# Editing a nanobody against a Limnobaculum DUF2513 protein

The starting design is a nanobody (VHH) that sits against helices and neighbouring loops of a DUF2513 domain-containing protein from Limnobaculum. All structures and binding outcomes here are computed, not measured.

Target sequence: MRRAMKRDLELLEVILSKVEQQPQGAPFITNKDFPNRDPALVAAHIQLLCDKHYIMAAQNGDDKWSISRITFDGYDYLELLRESTLT

Starting nanobody: QVQLQESGGGLVQPGGSLRLSCAASGDIPYSAIMGWYRQAPGHQRELVAHKMNSSRINYTESVKGRFTISRDNARKMVYLQMNSLKPEDTAVYYCNAIDLERGEGPREKIEYWGQGTQVTVSS

Modelled complex:
């Protein structure tokens, strides 16, 4: 039985941070580039960020999502996450 | 409307224990960061502990090893178990919830606070 996806602020921060750290010209980060994380759960969180227009991302086949960049709002949200989850 | 109600404060001897409870009512998202802050007379309010549902927990250094935060999502409860209490722990303890998903923009957080419960550690 498939449970409803529960939103995870830590995973949102991890996704945004990984994209932020990518060098110019590196391959796009995908939902499958997160070791020890369920790729389907990562894909769902990438979609949440995309729905909010915090990242630009595209689906490439079943359950594969590639992130091309963080938006201005995405950088602001990453800052908020860091301020609120790090003491 | 979200409301937070603390209970479990009181007077205790040094070395004693107390368990604080916070009952949440209203529409708090699962992703909310739940926690405890405290304020002693003449001091600014400080974080004691906060917990995300993703298992991430932070404690201020002075309470590590003595205090434990936990959540019961089904009952909408947050707890703070306080062991080995010291006079320095004397403060009003506030339950807090932070919503980072329902704001009107990427910089807005919505904070909810309880009214506080007094903890007094006195010999």
């Amino acid at each position: 039985m498939r449970r409803a996806m529960k939103r995870d602020l830590e995973l949102l921060e991890v996704i945004l941070s990984k994209v932020e750290q990518q060098p110019q010209g590196a391959p796009f980060i995908t939902n499958k580039d997160f070791p020890n994380r369920d790729p389907a759960l990562v894909a769902a969180h990438i979609q949440l960020l995309c729905d909010k227009h915090y990242i630009m991302a595209a689906q490439n086949g079943d359950d594969k999502w590639s992130i091309s960049r963080i938006t201005f709002d995405g950088y602001d949200y990453l800052e908020l996450l860091r301020e609120s989850t790090l003491t | 409307q979200v409301q937070l109600q603390e209970s479990g404060g009181g007077l205790v001897q040094p070395g004693g224990s107390l368990r604080l409870s916070c009952a949440a009512s209203g529409d708090i998202p699962y992703s909310a960061i739940m926690g405890w802050y405290r304020q002693a007379p003449g001091h600014q309010r400080e974080l004691v502990a906060h917990k995300m549902n993703s298992s991430r927990i932070n404690y201020t250094e002075s309470v590590k090893g003595r205090f434990t935060i936990s959540r019961d999502n089904a009952r909408k409860m947050v707890y703070l178990q306080m062991n080995s209490l010291k006079p320095e722990d004397t403060a009003v303890y506030y339950c807090n919830a932070i919503d980072l998903e329902r704001g009107e923009g990427p910089r807005e957080k919505i904070e909810y606070w309880g009214q506080g419960t007094q903890v007094t550690v006195s010999s």

Numbering runs sequentially along each chain and follows no antibody scheme. The binder's CDR1 lies by target K6, R7 and L9, while CDR2 meets target E10 and T85. In CDR3, L100 rests among target L9, L80, L81 and S84, and P106 lies against target Y54, D73, D76 and Y77. Binder E101 and R107 form salt bridges with target R7 and D76, respectively.

## Step 1: Y30L/G105K

Y30L/G105K ranks far lower than the starting design. In CDR1, Y30 lies against target K6, while G105 in CDR3 only grazes target Y54. The edits remove an aromatic ring and put a long, charged side chain where there was none. Either could be disruptive, but the variant has no reliable pose to show which.

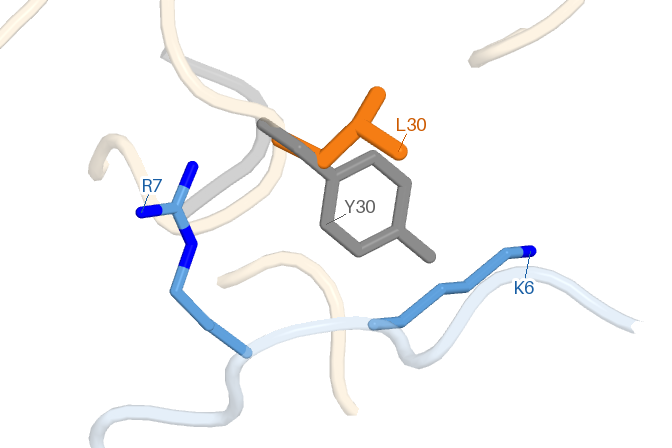
Y30L beside target K6 and R7, with the old side chain gray, the new one orange and target residues blue. Each close-up shows one of several predicted models, with close polar atoms joined by dashes; the text follows the consensus of the predictions, so the two can differ.

## Step 2: I33N/H50L

With I33N/H50L, predicted binding is much worse. I33 in CDR1 contacts target L9 and S84, and H50 in CDR2 contacts target T85. No convincing pose emerges for the variant. A polar asparagine may be a poor neighbour for the target's leucine, though the change at 50 could matter too.

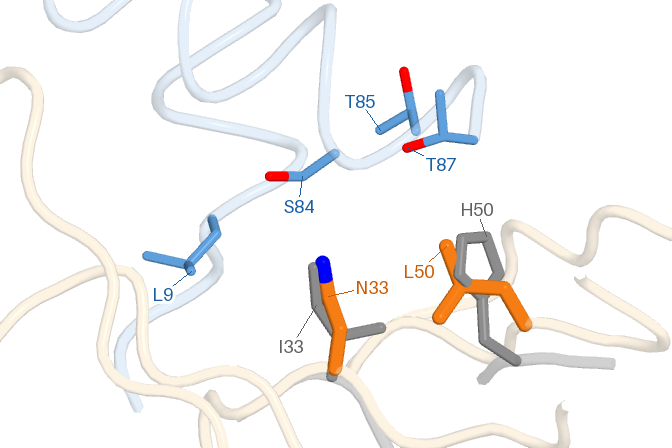
I33N/H50L with target L9, S84, T85 and T87.

## Step 3: Y30W/P106L

Y30W/P106L also ranks far below the start, and its placement is uncertain. Tryptophan enlarges the ring next to target K6. Leucine replaces the CDR3 proline that fits against target Y54, D73, D76 and Y77. Proline both restrains a loop and sits well against aromatic rings, so leucine may give up shape even though it stays nonpolar.

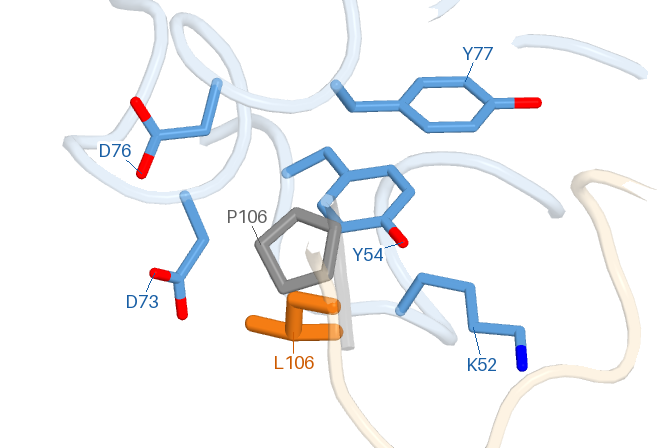
P106L among target K52, Y54, D73, D76 and Y77.

## Step 4: I33L/H50T/E101I

The combination I33L/H50T/E101I ranks higher and becomes the current lead. In CDR3, E101 had a salt bridge to target R7 and a backbone hydrogen bond to target K52. I101 gives these up, but lies against the target's R7, L9 and L12. L33 keeps target S84 and trades L9 for T85, which the smaller T50 now hardly reaches.

Elsewhere, binder R56 gains a salt bridge to target E13, and binder R102 comes close to the like-charged target R7. Binder S31 and K109 slip away from target L9 and L80, respectively. Covering the target's leucines with isoleucine plausibly outweighs the lost charge pair, but the three edits share the credit.

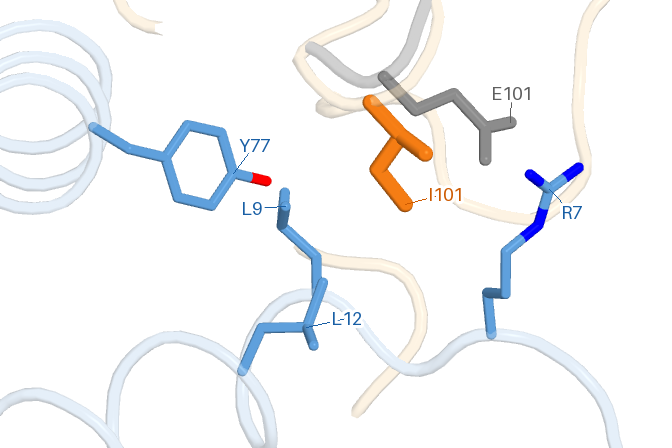
E101I with target R7, L9, L12 and Y77.

## Step 5: Y30N/S54G/I101S

Against the new lead, Y30N/S54G/I101S is predicted to bind far worse. N30 only brushes target K6. In CDR2, S54 both touched and hydrogen-bonded to target E10, whereas G54 keeps just a backbone bond. S101 hydrogen-bonds to target R7 but leaves L9 and L12.

Binder S55 and R56 add backbone bonds to target E10 and S31 regains target L9, while L33 loses target T85. The added polar contacts apparently cannot make up for three smaller side chains.

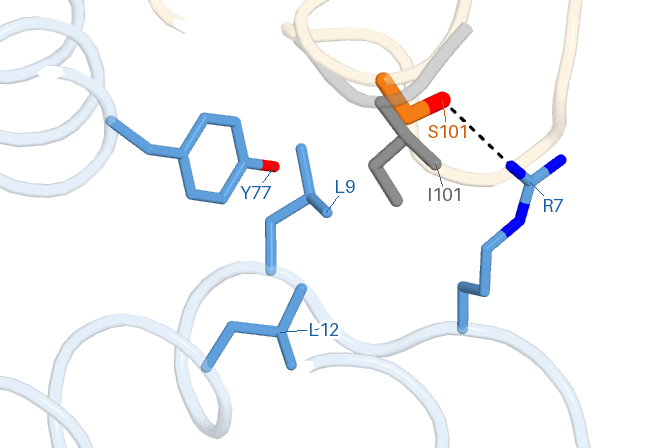
I101S with target R7, L9, L12 and Y77.

## Step 6: T50P/L100T

T50P/L100T ranks well below the current lead and yields no dependable pose. T50 contributes little direct contact, but proline there could distort its strand. L100 sits among target L9, L80, L81 and S84, with its backbone bonded to target Y77. Threonine is shorter and more polar, so it would probably underfill this greasy patch.

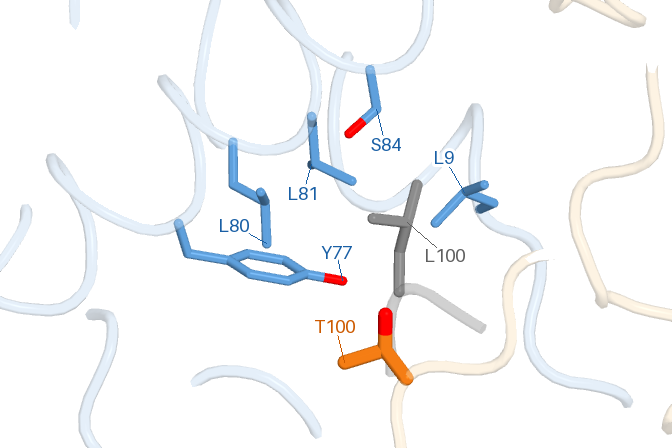
L100T, laid onto the lead's pose, with target L9, Y77, L80, L81 and S84.

## Step 7: Y30D/L100F/K109R

Predicted binding is much worse for Y30D/L100F/K109R. Locally, the edits look reasonable: D30 forms a salt bridge with target K6, and F100 keeps the leucine's partners. In CDR3, R109 hydrogen-bonds to target S84, which the lysine hardly reached.

However, binder L33 loses target S84, and framework L47 loses target T87. The larger side chains may nudge that edge of the interface apart, but the contacts do not clearly explain so large a drop.

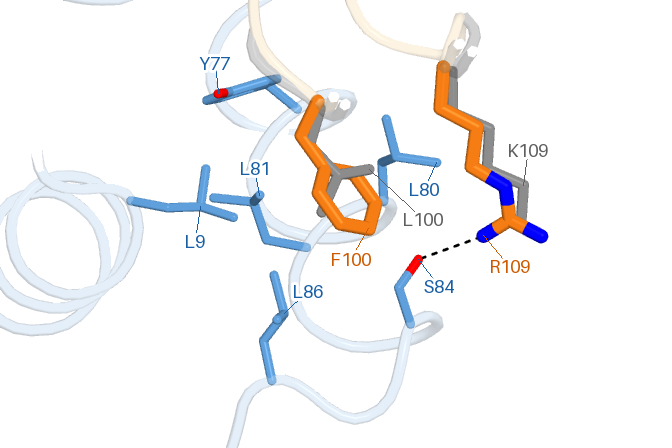
L100F/K109R with target L9, Y77, L80, L81, S84 and L86.

## Step 8: L33F/P106L/K109L

L33F/P106L/K109L ranks far lower, with no settled binding position. Phenylalanine adds bulk where L33 meets target S84 and T85, and K109 had only glancing contact with target L80 and S84. P106L again removes the proline from beside the target's tyrosines, making it a suspect shared with step 3.

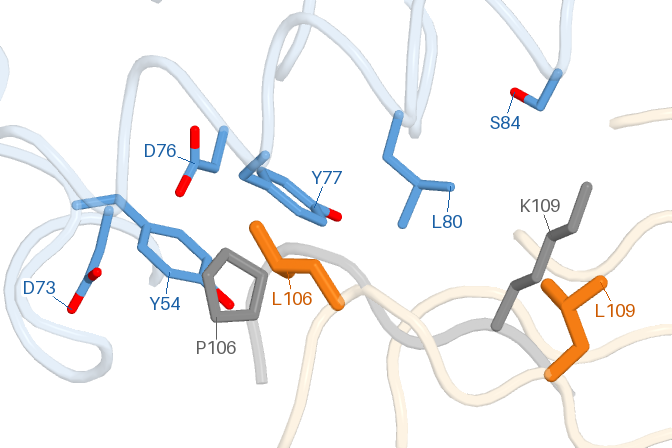
P106L/K109L with target Y54, D73, D76, Y77, L80 and S84.

## Step 9: S54G/I101G

The double edit S54G/I101G is predicted to bind much worse. It strips away the serine that engages target E10 and the isoleucine that covers target R7, L9 and L12. The variant cannot be placed with confidence, and lost contact and floppier loops are both plausible causes.

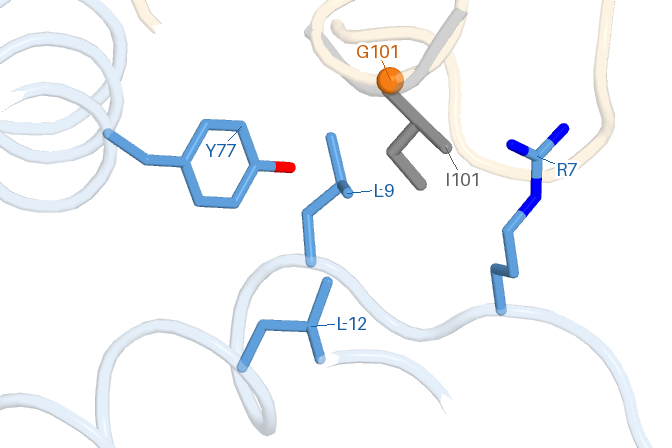
I101G with target R7, L9, L12 and Y77.

## Step 10: S31Y/R102H

S31Y/R102H ranks higher and is carried forward as the current lead. In CDR1, S31 only skimmed target R7 and L9, whereas Y31 rests against R7. In CDR3, R102 held a positive charge near that same arginine, and H102 hydrogen-bonds to it instead.

The unchanged binder Y30 now also contacts target R7, hydrogen-bonding to both its side chain and its backbone. Surrounding the arginine with rings while relieving repulsion makes chemical sense, though neither edit is tested alone.

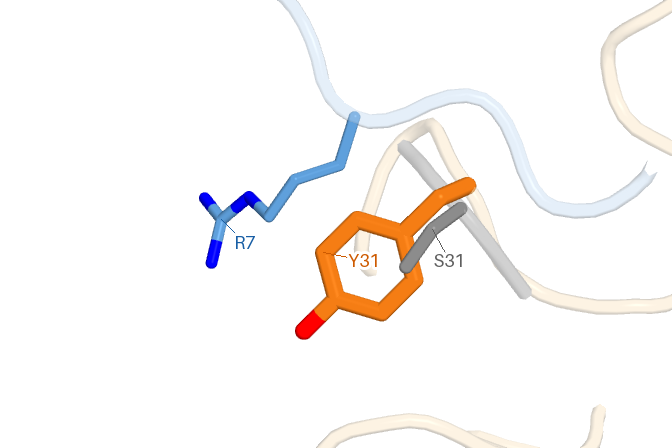
S31Y beside target R7.

## Step 11: S54D/G103S/P106L

S54D/G103S/P106L ranks far below the updated lead and gives no trustworthy pose. Aspartate would put a negative charge beside target E10, where serine had a hydrogen bond. G103 in CDR3 scarcely contacts target K52, but may give the loop useful freedom. The proline facing target Y54 and Y77 is gone as well, so the cause stays open.

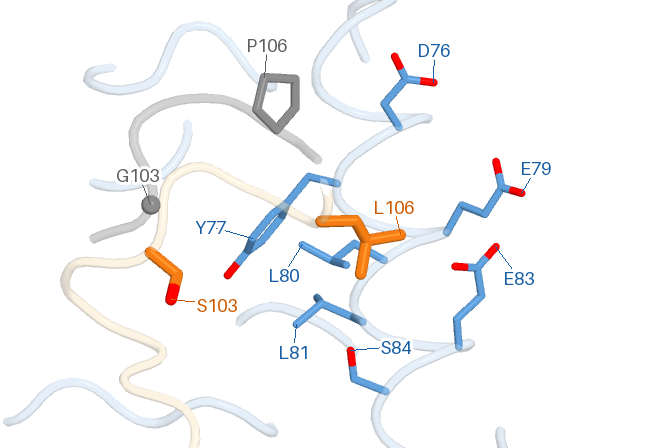
P106L/G103S, laid onto the lead's pose, with target D76, Y77, L80, L81 and S84.

## Step 12: Y30W/N58Q/P106R

For Y30W/N58Q/P106R, the prediction is far worse binding. Tryptophan lacks the hydroxyl of Y30, which now engages target R7, and glutamine lengthens the CDR2 side chain touching target T85. Arginine at 106 might seem to suit target D73 and D76, but no credible pose appears to support such a pairing.

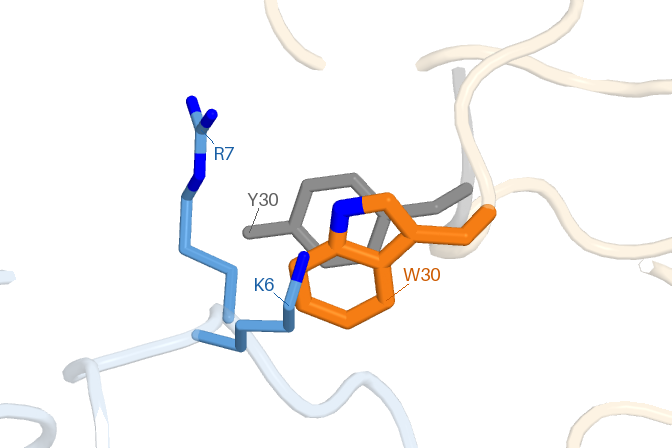
Y30W, laid onto the lead's pose, with target K6 and R7.

## Step 13: Y30R/R107F

Y30R/R107F ranks much lower, and its docking is unresolved. Arginine at 30 would bring a positive charge up to target K6 and R7. Phenylalanine at 107 in CDR3 cannot keep the salt bridge to target D76. Both edits work against the local charges, which probably contributes to the drop.

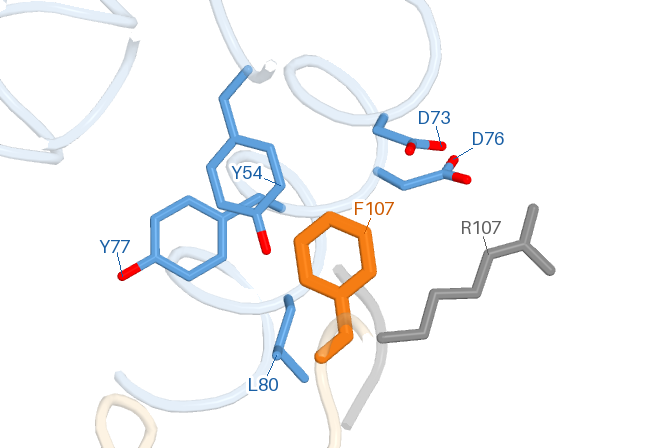
R107F, laid onto the lead's pose, with target Y54, D73, D76, Y77 and L80.

## Step 14: Y30D/Y31S/I101D

With Y30D/Y31S/I101D, the design ranks far lower. D30 forms a salt bridge with target K6 but loses the tyrosine's hold on target R7, which S31 still touches. D101 keeps the backbone bond to target K52 that I101 makes in this lead. It adds a salt bridge to target R7 and a hydrogen bond to target Y77, but leaves target L12.

Binder N53 also loses its bond to the backbone of target L9. Complementary charges seem a poor exchange for aromatic and nonpolar coverage here.

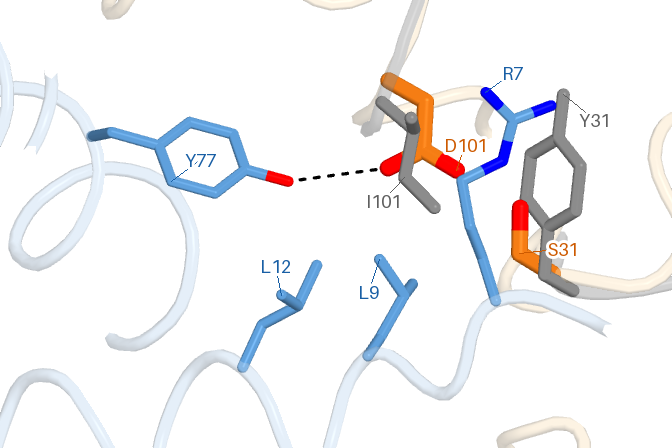
I101D/Y31S with target R7, L9, L12 and Y77.

## Step 15: Y59M/P106Y

Y59M/P106Y is predicted to bind far worse and has no reliable pose. Y59 in CDR2 makes no lasting target contact, so suspicion falls mainly on the loss of proline against target Y54 and Y77. An effect of Y59M on the nanobody's own fold remains possible.

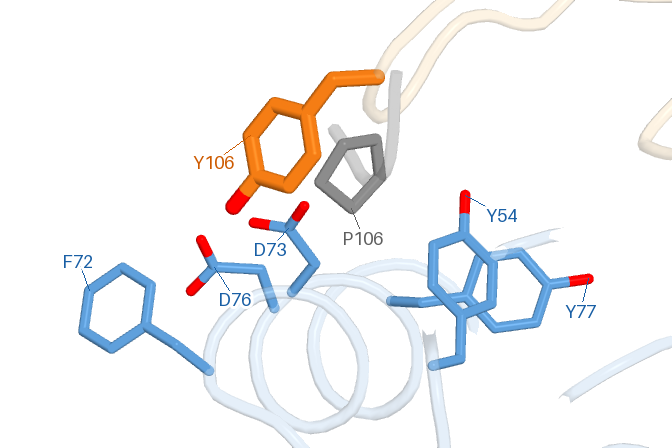
P106Y, laid onto the lead's pose, with target Y54, F72, D73, D76 and Y77.

## Step 16: Y31Q/N58L/P106K

The ranking is much lower for Y31Q/N58L/P106K, whose position on the target is unclear. Glutamine removes a ring from beside target R7, and leucine replaces the polar asparagine at target T85. Lysine at 106, like arginine earlier, offers a charge to target D73 and D76 without any sign of benefit.

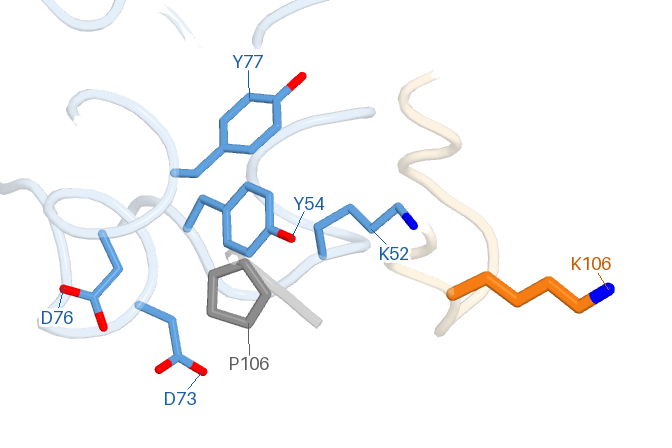
P106K with target K52, Y54, D73, D76 and Y77.

## Step 17: G103T/P106A

G103T/P106A ranks far lower too, again without a convincing pose. Threonine restricts the backbone where G103 passes target K52, and alanine removes the ring beside the target's tyrosines. Small, large and charged replacements at 106 have all fared badly, suggesting that proline's particular shape matters, although each came with other edits.

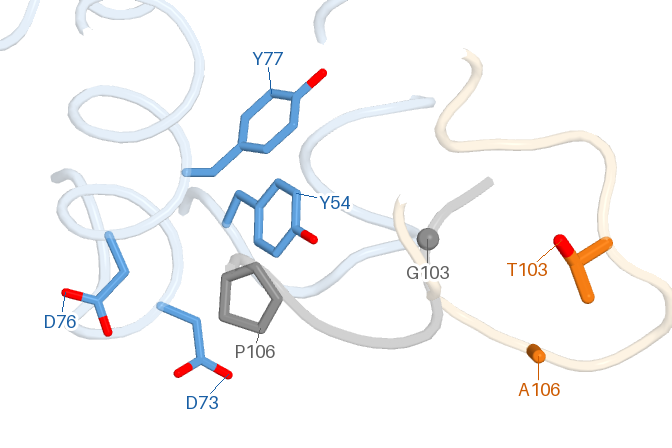
P106A/G103T, laid onto the lead's pose, with target Y54, D73, D76 and Y77.

## The resulting design

The best design is the lead from step 10, carrying S31Y/I33L/H50T/E101I/R102H. It ranks far higher than the start, and its predicted interface is moderately confident.

Final nanobody: QVQLQESGGGLVQPGGSLRLSCAASGDIPYYALMGWYRQAPGHQRELVATKMNSSRINYTESVKGRFTISRDNARKMVYLQMNSLKPEDTAVYYCNAIDLIHGEGPREKIEYWGQGTQVTVSS

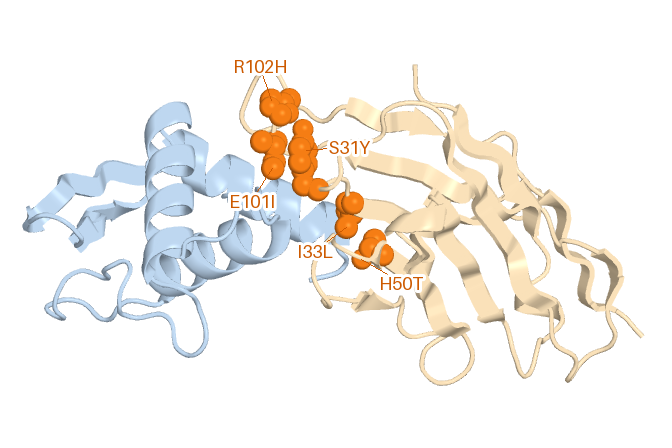
The whole final complex, with the target pale blue, the binder pale orange and side chains that differ from the start as orange spheres.

## What this target wants

The predictions favor aliphatic side chains over the target's leucines: binder L100 against L9, L80 and L81, and binder I101 against L12 and R7. Binder L33 and M52 extend that coverage to target T85. Around target R7, they favor tyrosines at binder 30 and 31 and a hydrogen-bonding histidine at 102.

They also favor keeping binder P106 against target Y54 and Y77, and R107 paired with target D76. At the acidic patch, binder S54 offers a hydrogen bond to target E10, and binder R56 pairs with E10 and E13.

Avoid replacing P106 or Y30, shrinking the side chains at 100 and 101, placing like charges together, or trading close nonpolar contact for a salt bridge. Since every step combines edits, these are patterns across the predictions, and no single residue's contribution is isolated.